The target is a DUF4911 domain-containing protein from Syntrophothermus.

Target sequence: MAKRYRGDSRLARVEPNPSPGHTLKLRVSPDNVHFLMAIMEGYSHLAFPAQVNPKEGKIILHTTPPHRFDLQAIVNHLAFAVEVE

Starting binder sequence: QLLRLPFRVLESRERKSDGRIYRRDVAEFRDLNTGRRFEGHVLMLSEDGKPVQAMVTLRDLSDPSKPPVSYWVDPADVESGEIRVREQ

Modelled complex:
């Protein structure tokens, strides 16, 4: 649950060196980073943001294999474009 | 495909950052046309005290196998308590 940048949020810790199935790397327009973060706060049971670069629109989410499919489906049905890298 | 969704807010949180206010409401929705029920979030961005942008995330409770879907909505509809979206 931890990340370096949270805006007004409080942090949770981040596991080192997660396996590929435990991360999801996202690219969005910088204008939509705030909305993406607000959405992800509503799905904290599926993932938490481990790294957020608002200026470049880059977000790394930490998840778990049982939740990854649901997380990716949410990301693919947002009202704005989200690129999964 | 047109959903008319009055909604009831169950929980609300606000965050303020750099003159912007982001509000996230957990809400329940019921389509006036079909009676289908949804749950989800209403997100509202306000700048200088004025609503400027809004989004809803909807999970269809009649088909829990479907993922939630997000839609841009009119901030005025959020303030009035009824959002309208064209499904998919």
């Amino acid at each position: 649950m931890a990340k370096r940048y949270r805006g007004d949020s409080r942090l949770a810790r981040v596991e080192p060196n997660p396996s590929p199935g435990h991360t999801l790397k996202l690219r969005v327009s910088p204008d939509n980073v705030h909305f993406l973060m607000a959405i992800m706060e509503g799905y904290s049971h599926l993932a938490f943001p481990a790294q957020v670069n608002p200026k470049e629109g880059k977000i790394i989410l930490h998840t778990t294999p049982p939740h990854r499919f649901d997380l990716q489906a949410i990301v693919n049905h947002l009202a704005f474009a989200v690129e999964v890298e | 495909q047109l959903l008319r969704l009055p909604f009831r807010v169950l929980e609300s949180r606000e965050r303020k950052s750099d003159g912007r206010i982001y509000r996230r409401d957990v809400a329940e929705f019921r389509d006036l046309n079909t009676g289908r029920r949804f749950e989800g979030h209403v997100l509202m961005l306000s700048e200088d005290g004025k609503p400027v942008q809004a989004m809803v995330t909807l999970r269809d409770l009649s088909d829990p196998s479907k993922p939630p879907v997000s839609y841009w909505v009119d901030p005025a509809d959020v303030e009035s308590g009824e959002i309208r979206v064209r499904e998919q």

All structures and binding changes described here are computer predictions, not laboratory measurements.

In the first round, the binder's p.Arg24Phe variant is predicted to bind about as tightly as the parent sequence, the best design so far. Arg24 forms a salt bridge with the target's Glu41, whereas phenylalanine rests against the target's Gly42. The binder's Tyr22 also gains a hydrogen bond to the target's His34 and contact with its Ala38, which may offset the lost charge pair. Arg24 stays.

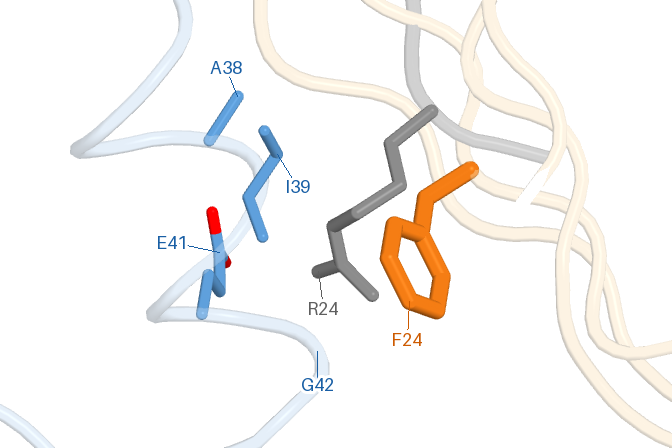
p.Arg24Phe near target Ala38, Ile39, Glu41 and Gly42, with the old side chain gray, the new one orange and target residues blue. Dashes in these pictures mark polar contacts in a single prediction; the text counts only contacts that most of the models share.

It would seem that p.Ser17Val leaves predicted affinity higher. Ser17 has no consistent partner, but valine lies against the target's His34. Its branched, nonpolar side chain probably covers the ring better than a small hydroxyl-bearing one can. The mutation joins the parent sequence.

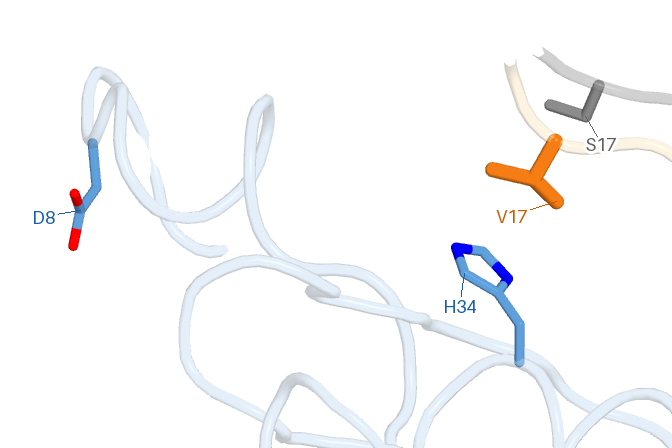
p.Ser17Val near target Asp8 and His34.

Following p.Asp25Gln, computed affinity decreases relative to the parent sequence. Neither side chain at this strand position keeps hold of the target, so the contacts do not explain the loss. Asp25 is retained.

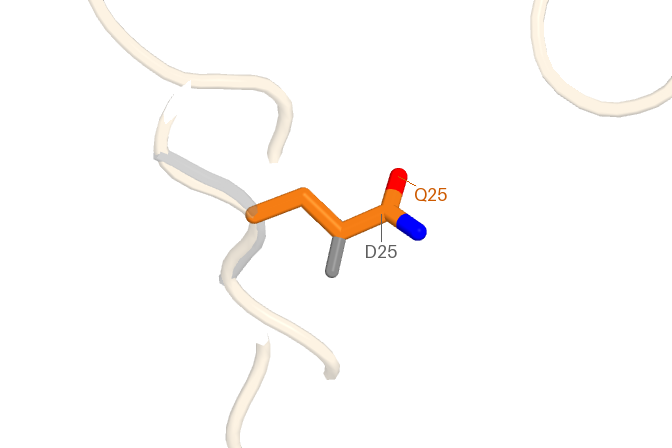
p.Asp25Gln, with the old binder overlaid on the new pose and no target residue nearby.

Under p.Asp48Gly, modelled affinity goes down. This loop position makes no lasting target contact in either form, and the binder's His41 even gains contact with the target's Gly42. Glycine may loosen the loop, though the contacts offer no explanation. The mutation is dropped.

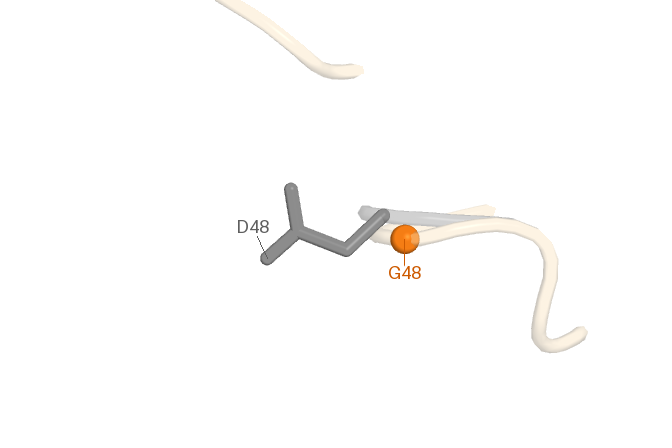
p.Asp48Gly, with no target residue nearby.

The p.Ser70Phe variant is expected to bind far less tightly than the parent sequence. Ser70 makes a backbone-to-backbone hydrogen bond with the target's His77 and nestles against its Leu78 and Ala79. With phenylalanine, the binder has no reliable predicted placement. Such close approach of the backbones probably leaves no room for a large ring, and Ser70 stays.

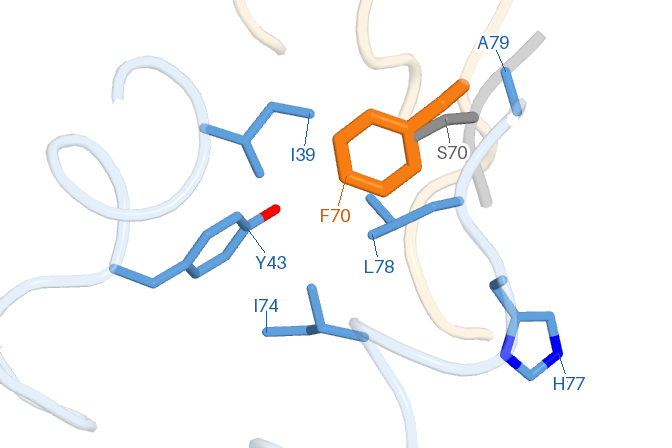
p.Ser70Phe near target Ile39, Tyr43, Ile74, His77, Leu78 and Ala79.

The next round, p.Arg15Lys, appears to lower predicted affinity. In the parent sequence, Arg15 reaches the target's His34 with a hydrogen bond, lies along its Met37 and pairs with its Glu41. Lysine keeps only the salt bridge. This suggests that arginine's broad, hydrogen-bonding tip offers more than charge, and Arg15 is kept.

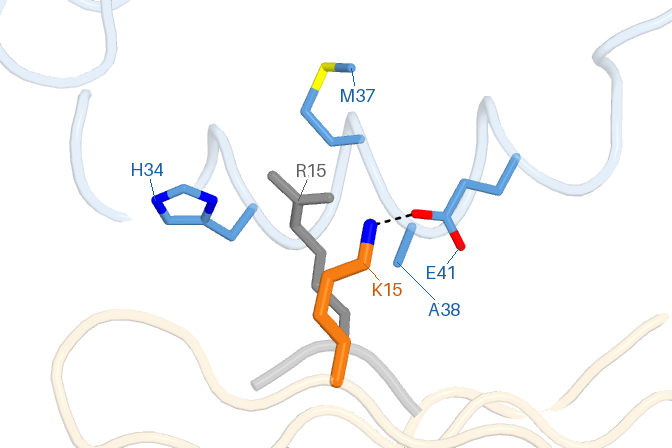
p.Arg15Lys near target His34, Met37, Ala38 and Glu41.

With p.Leu43Ala, computed affinity decreases sharply against the parent sequence. Leu43 sits on a nonpolar stretch of target helix formed by Phe35, Ala38 and Ile39, and the alanine variant cannot be placed with confidence. A methyl group is probably too short to cover this patch, removing a hydrophobic anchor. Leu43 remains.

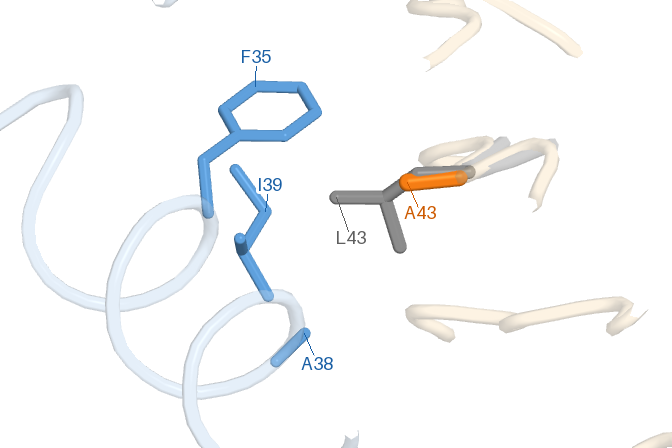
p.Leu43Ala, overlaid on the earlier pose, near target Phe35, Ala38 and Ile39.

Under p.Pro67Leu, modelled affinity falls steeply. Pro67, in a binder loop, leans on the target's helical Ala73 and His77, while leucine yields no dependable binding arrangement. Both residues are nonpolar, so proline's compact shape or its restraint on the backbone is probably what matters. The mutation is discarded.

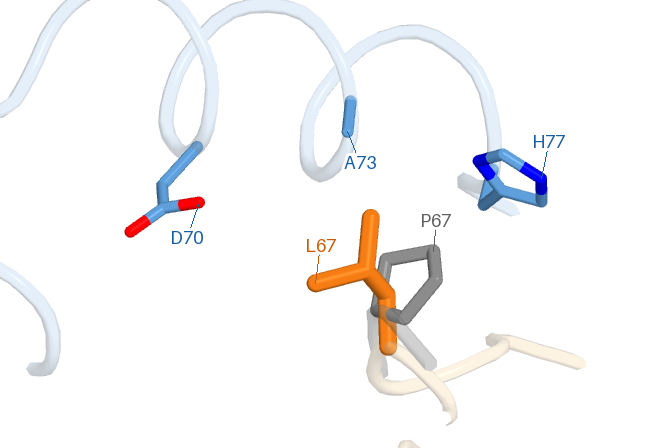
p.Pro67Leu near target Asp70, Ala73 and His77.

The p.Leu45His variant may well bind less tightly than the parent sequence, according to the prediction. Both side chains touch the target's Phe35, so the partner is unchanged. The more polar histidine may simply suit that hydrophobic ring less well. Leu45 stays.

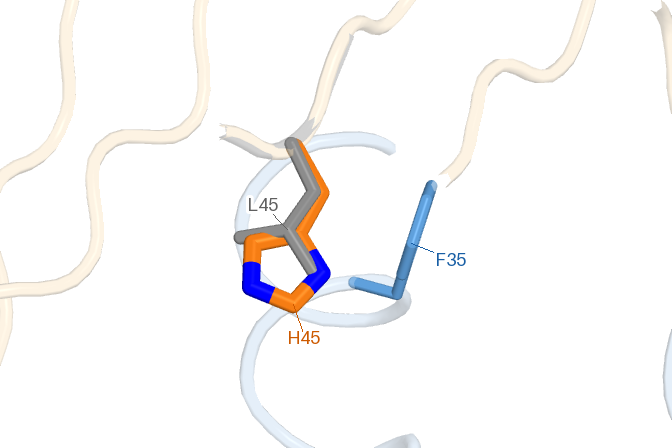
p.Leu45His near target Phe35, with the old binder overlaid on the new pose.

It would seem that p.Arg24Lys leaves predicted affinity much lower. In this parent sequence, Arg24 only grazes the target's Ala38, Ile39 and Gly42, yet the lysine variant has no trustworthy placement. Such light contacts do not explain so large a loss, especially as phenylalanine is tolerated in the starting binder. Arg24 is retained.

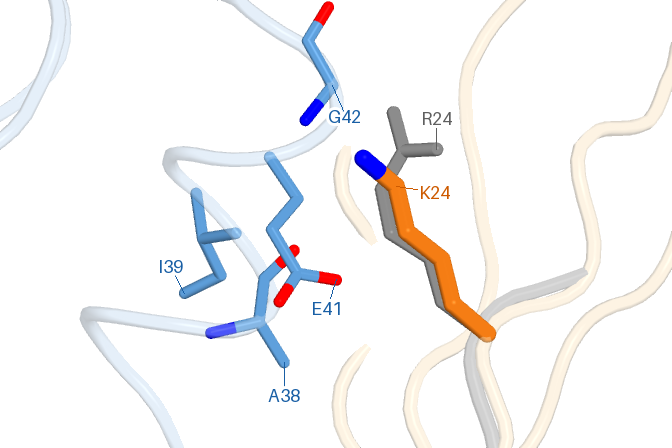
p.Arg24Lys, overlaid on the earlier pose, near target Ala38, Ile39, Glu41 and Gly42.

Following p.Gln53Arg, computed affinity increases over that of the parent sequence. Like glutamine, arginine lies against the target's Phe35, but it adds a hydrogen bond to the target's Asn32. The longer side chain apparently reaches a polar partner while still covering the ring. The mutation is carried forward.

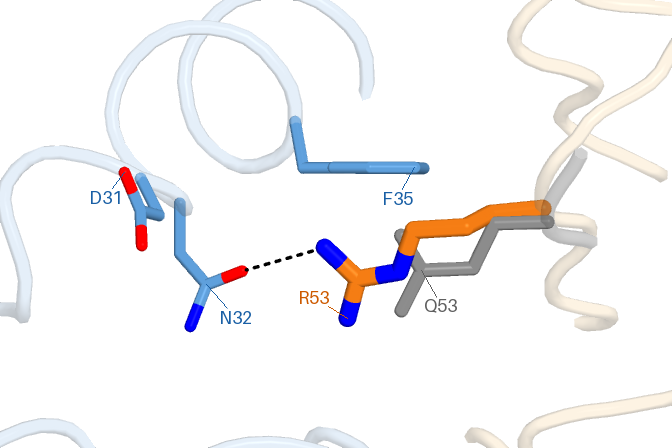
p.Gln53Arg near target Asp31, Asn32 and Phe35.

Under p.Thr57His, modelled affinity goes up. Thr57 only brushes the target's Tyr43, whereas histidine fits against both Ile39 and Tyr43 of the target and hydrogen-bonds to the tyrosine. Elsewhere, the binder's Arg24 settles against the target's Ala38 and bonds to its backbone, and the binder's Met55 gains contact with the target's Phe35. The larger polar ring seems to fill a gap and seat the binder better. His57 enters the parent sequence.

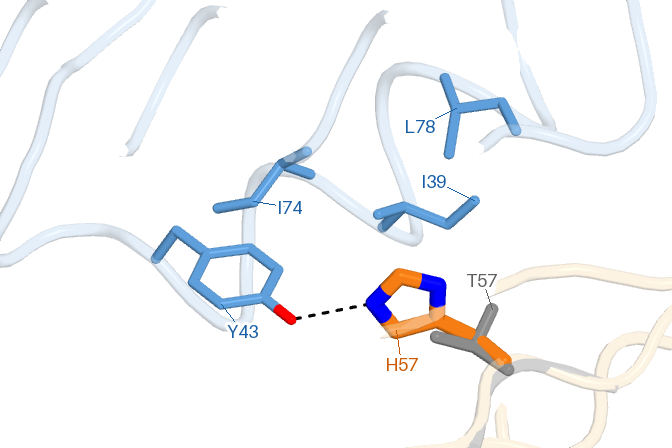
p.Thr57His near target Ile39, Tyr43, Ile74 and Leu78, with the old binder overlaid on the new pose.

The p.Met55Ala variant is predicted to bind less tightly than the parent sequence. Met55 extends among the target's Phe35, Ile39, Ala79 and Phe80, and alanine keeps none of these contacts. The binder's Trp72 picks up the target's Asn32, but this apparently cannot make up for the vacated hydrophobic space. Met55 stays.

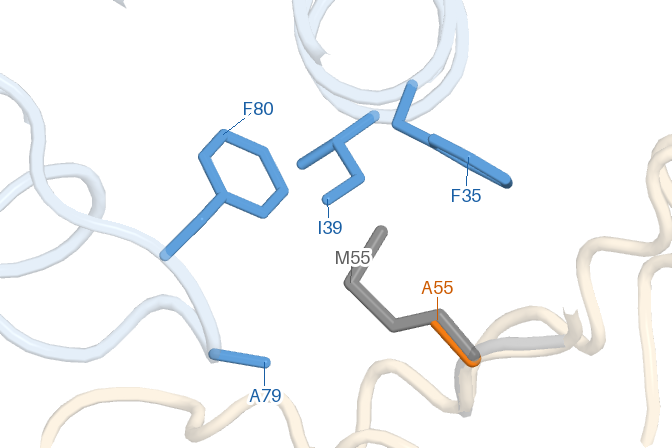
p.Met55Ala near target Phe35, Ile39, Ala79 and Phe80.

The p.Met44Thr mutation seems to leave predicted affinity where it was. Neither residue engages the target consistently. Side chains alternate sides along a strand, so position 44 probably points away from the face that the binder's Leu43 and Leu45 present. The parent sequence is unchanged.

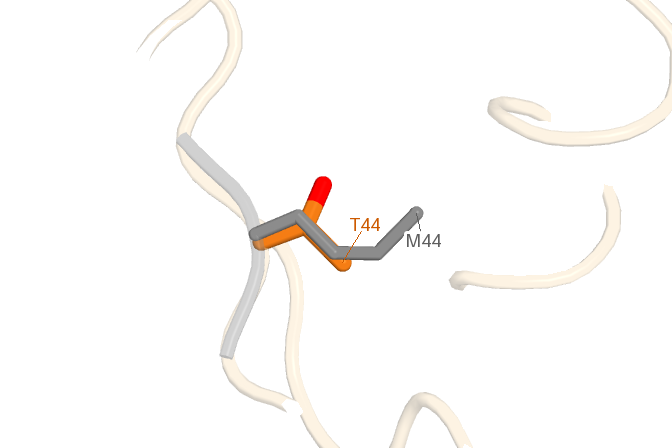
p.Met44Thr, with no target residue nearby.

With p.His41Met, computed affinity increases relative to the parent sequence. The binder's His41 just skims the target's Gly42, while methionine reaches the target's Ile39. A flexible, nonpolar side chain plausibly suits this edge of the hydrophobic patch, even though the binder's Val69 loses contact with the target's His77. The mutation is adopted.

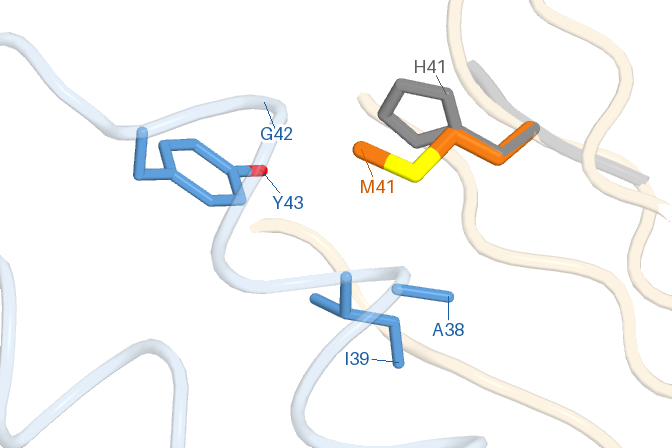
p.His41Met near target Ala38, Ile39, Gly42 and Tyr43.

Under p.Arg24Lys, tried again on the updated parent sequence, modelled affinity holds steady. Lysine preserves arginine's contact and backbone hydrogen bond with the target's Ala38 and adds a salt bridge to its Glu41, while the binder's Met55 loses the target's Ile39. The mutation that was so costly earlier may be tolerated now because the intervening changes support the interface better. With no clear gain, Arg24 stays.

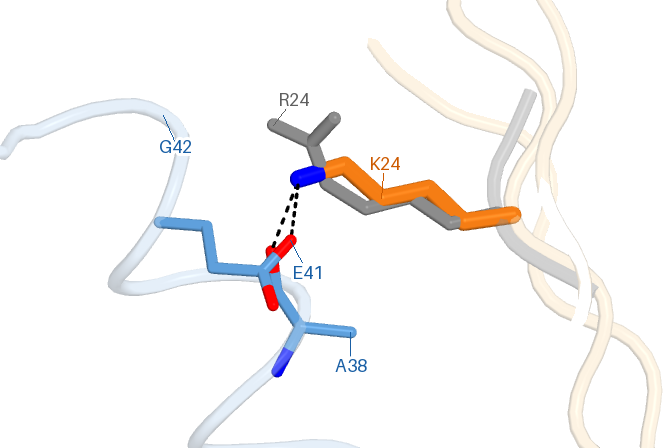
p.Arg24Lys near target Ala38, Glu41 and Gly42.

The p.Lys66Arg variant is expected to bind about as tightly as the parent sequence. This loop position has no regular target partner with either residue, and the charge is preserved, which fits the neutral result. Lys66 is kept.

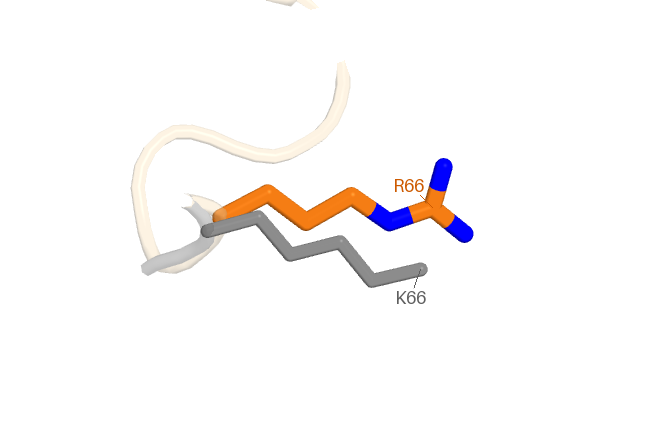
p.Lys66Arg, with no target residue nearby.

The best design overall is p.Ser17Val/p.His41Met/p.Gln53Arg/p.Thr57His. It has a confidently modelled interface and is predicted to bind far better than the starting binder.

Final binder sequence: QLLRLPFRVLESRERKVDGRIYRRDVAEFRDLNTGRRFEGMVLMLSEDGKPVRAMVHLRDLSDPSKPPVSYWVDPADVESGEIRVREQ

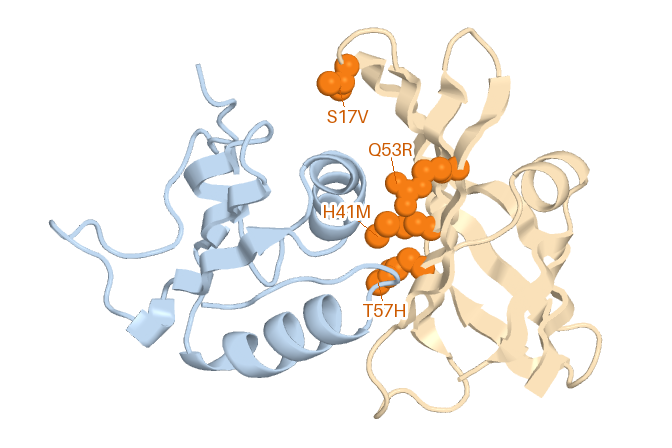
The final complex, with the target pale blue, the binder pale orange and side chains that differ from the start as orange spheres.

Against this target, the predictions favor thorough nonpolar coverage of its Phe35, Ala38, Ile39, Ala79 and Phe80. The binder supplies this with Leu43, Met55 and Met41, along with Trp72, which also hydrogen-bonds to the backbone of the target's Ala79 but was never varied. Leucine is preferred to histidine at binder position 45, and Val17 joins Tyr22 in covering the target's His34. Along the target's Ala73 to Ala79, compact residues are favored: the binder's Pro67 and Ser70, the latter close enough for backbone hydrogen bonding.

Around that core, the predictions favor polar side chains long enough to reach a partner, with the binder's Arg53 bonding to the target's Asn32 and the binder's His57 to the target's Tyr43. Arginine is preferred to lysine at binder position 15, which contacts the target's Tyr5 in the final model, while the binder's Arg13 pairs with the target's Glu41. What position 24 tolerates depends on the rest of the binder. The changes to avoid are shrinking the binder's Leu43 or Met55, putting a large ring at position 70 and giving up Pro67. Lack of contact does not make a position free to change either, since replacing the binder's Asp25 or Asp48 lowers predicted affinity.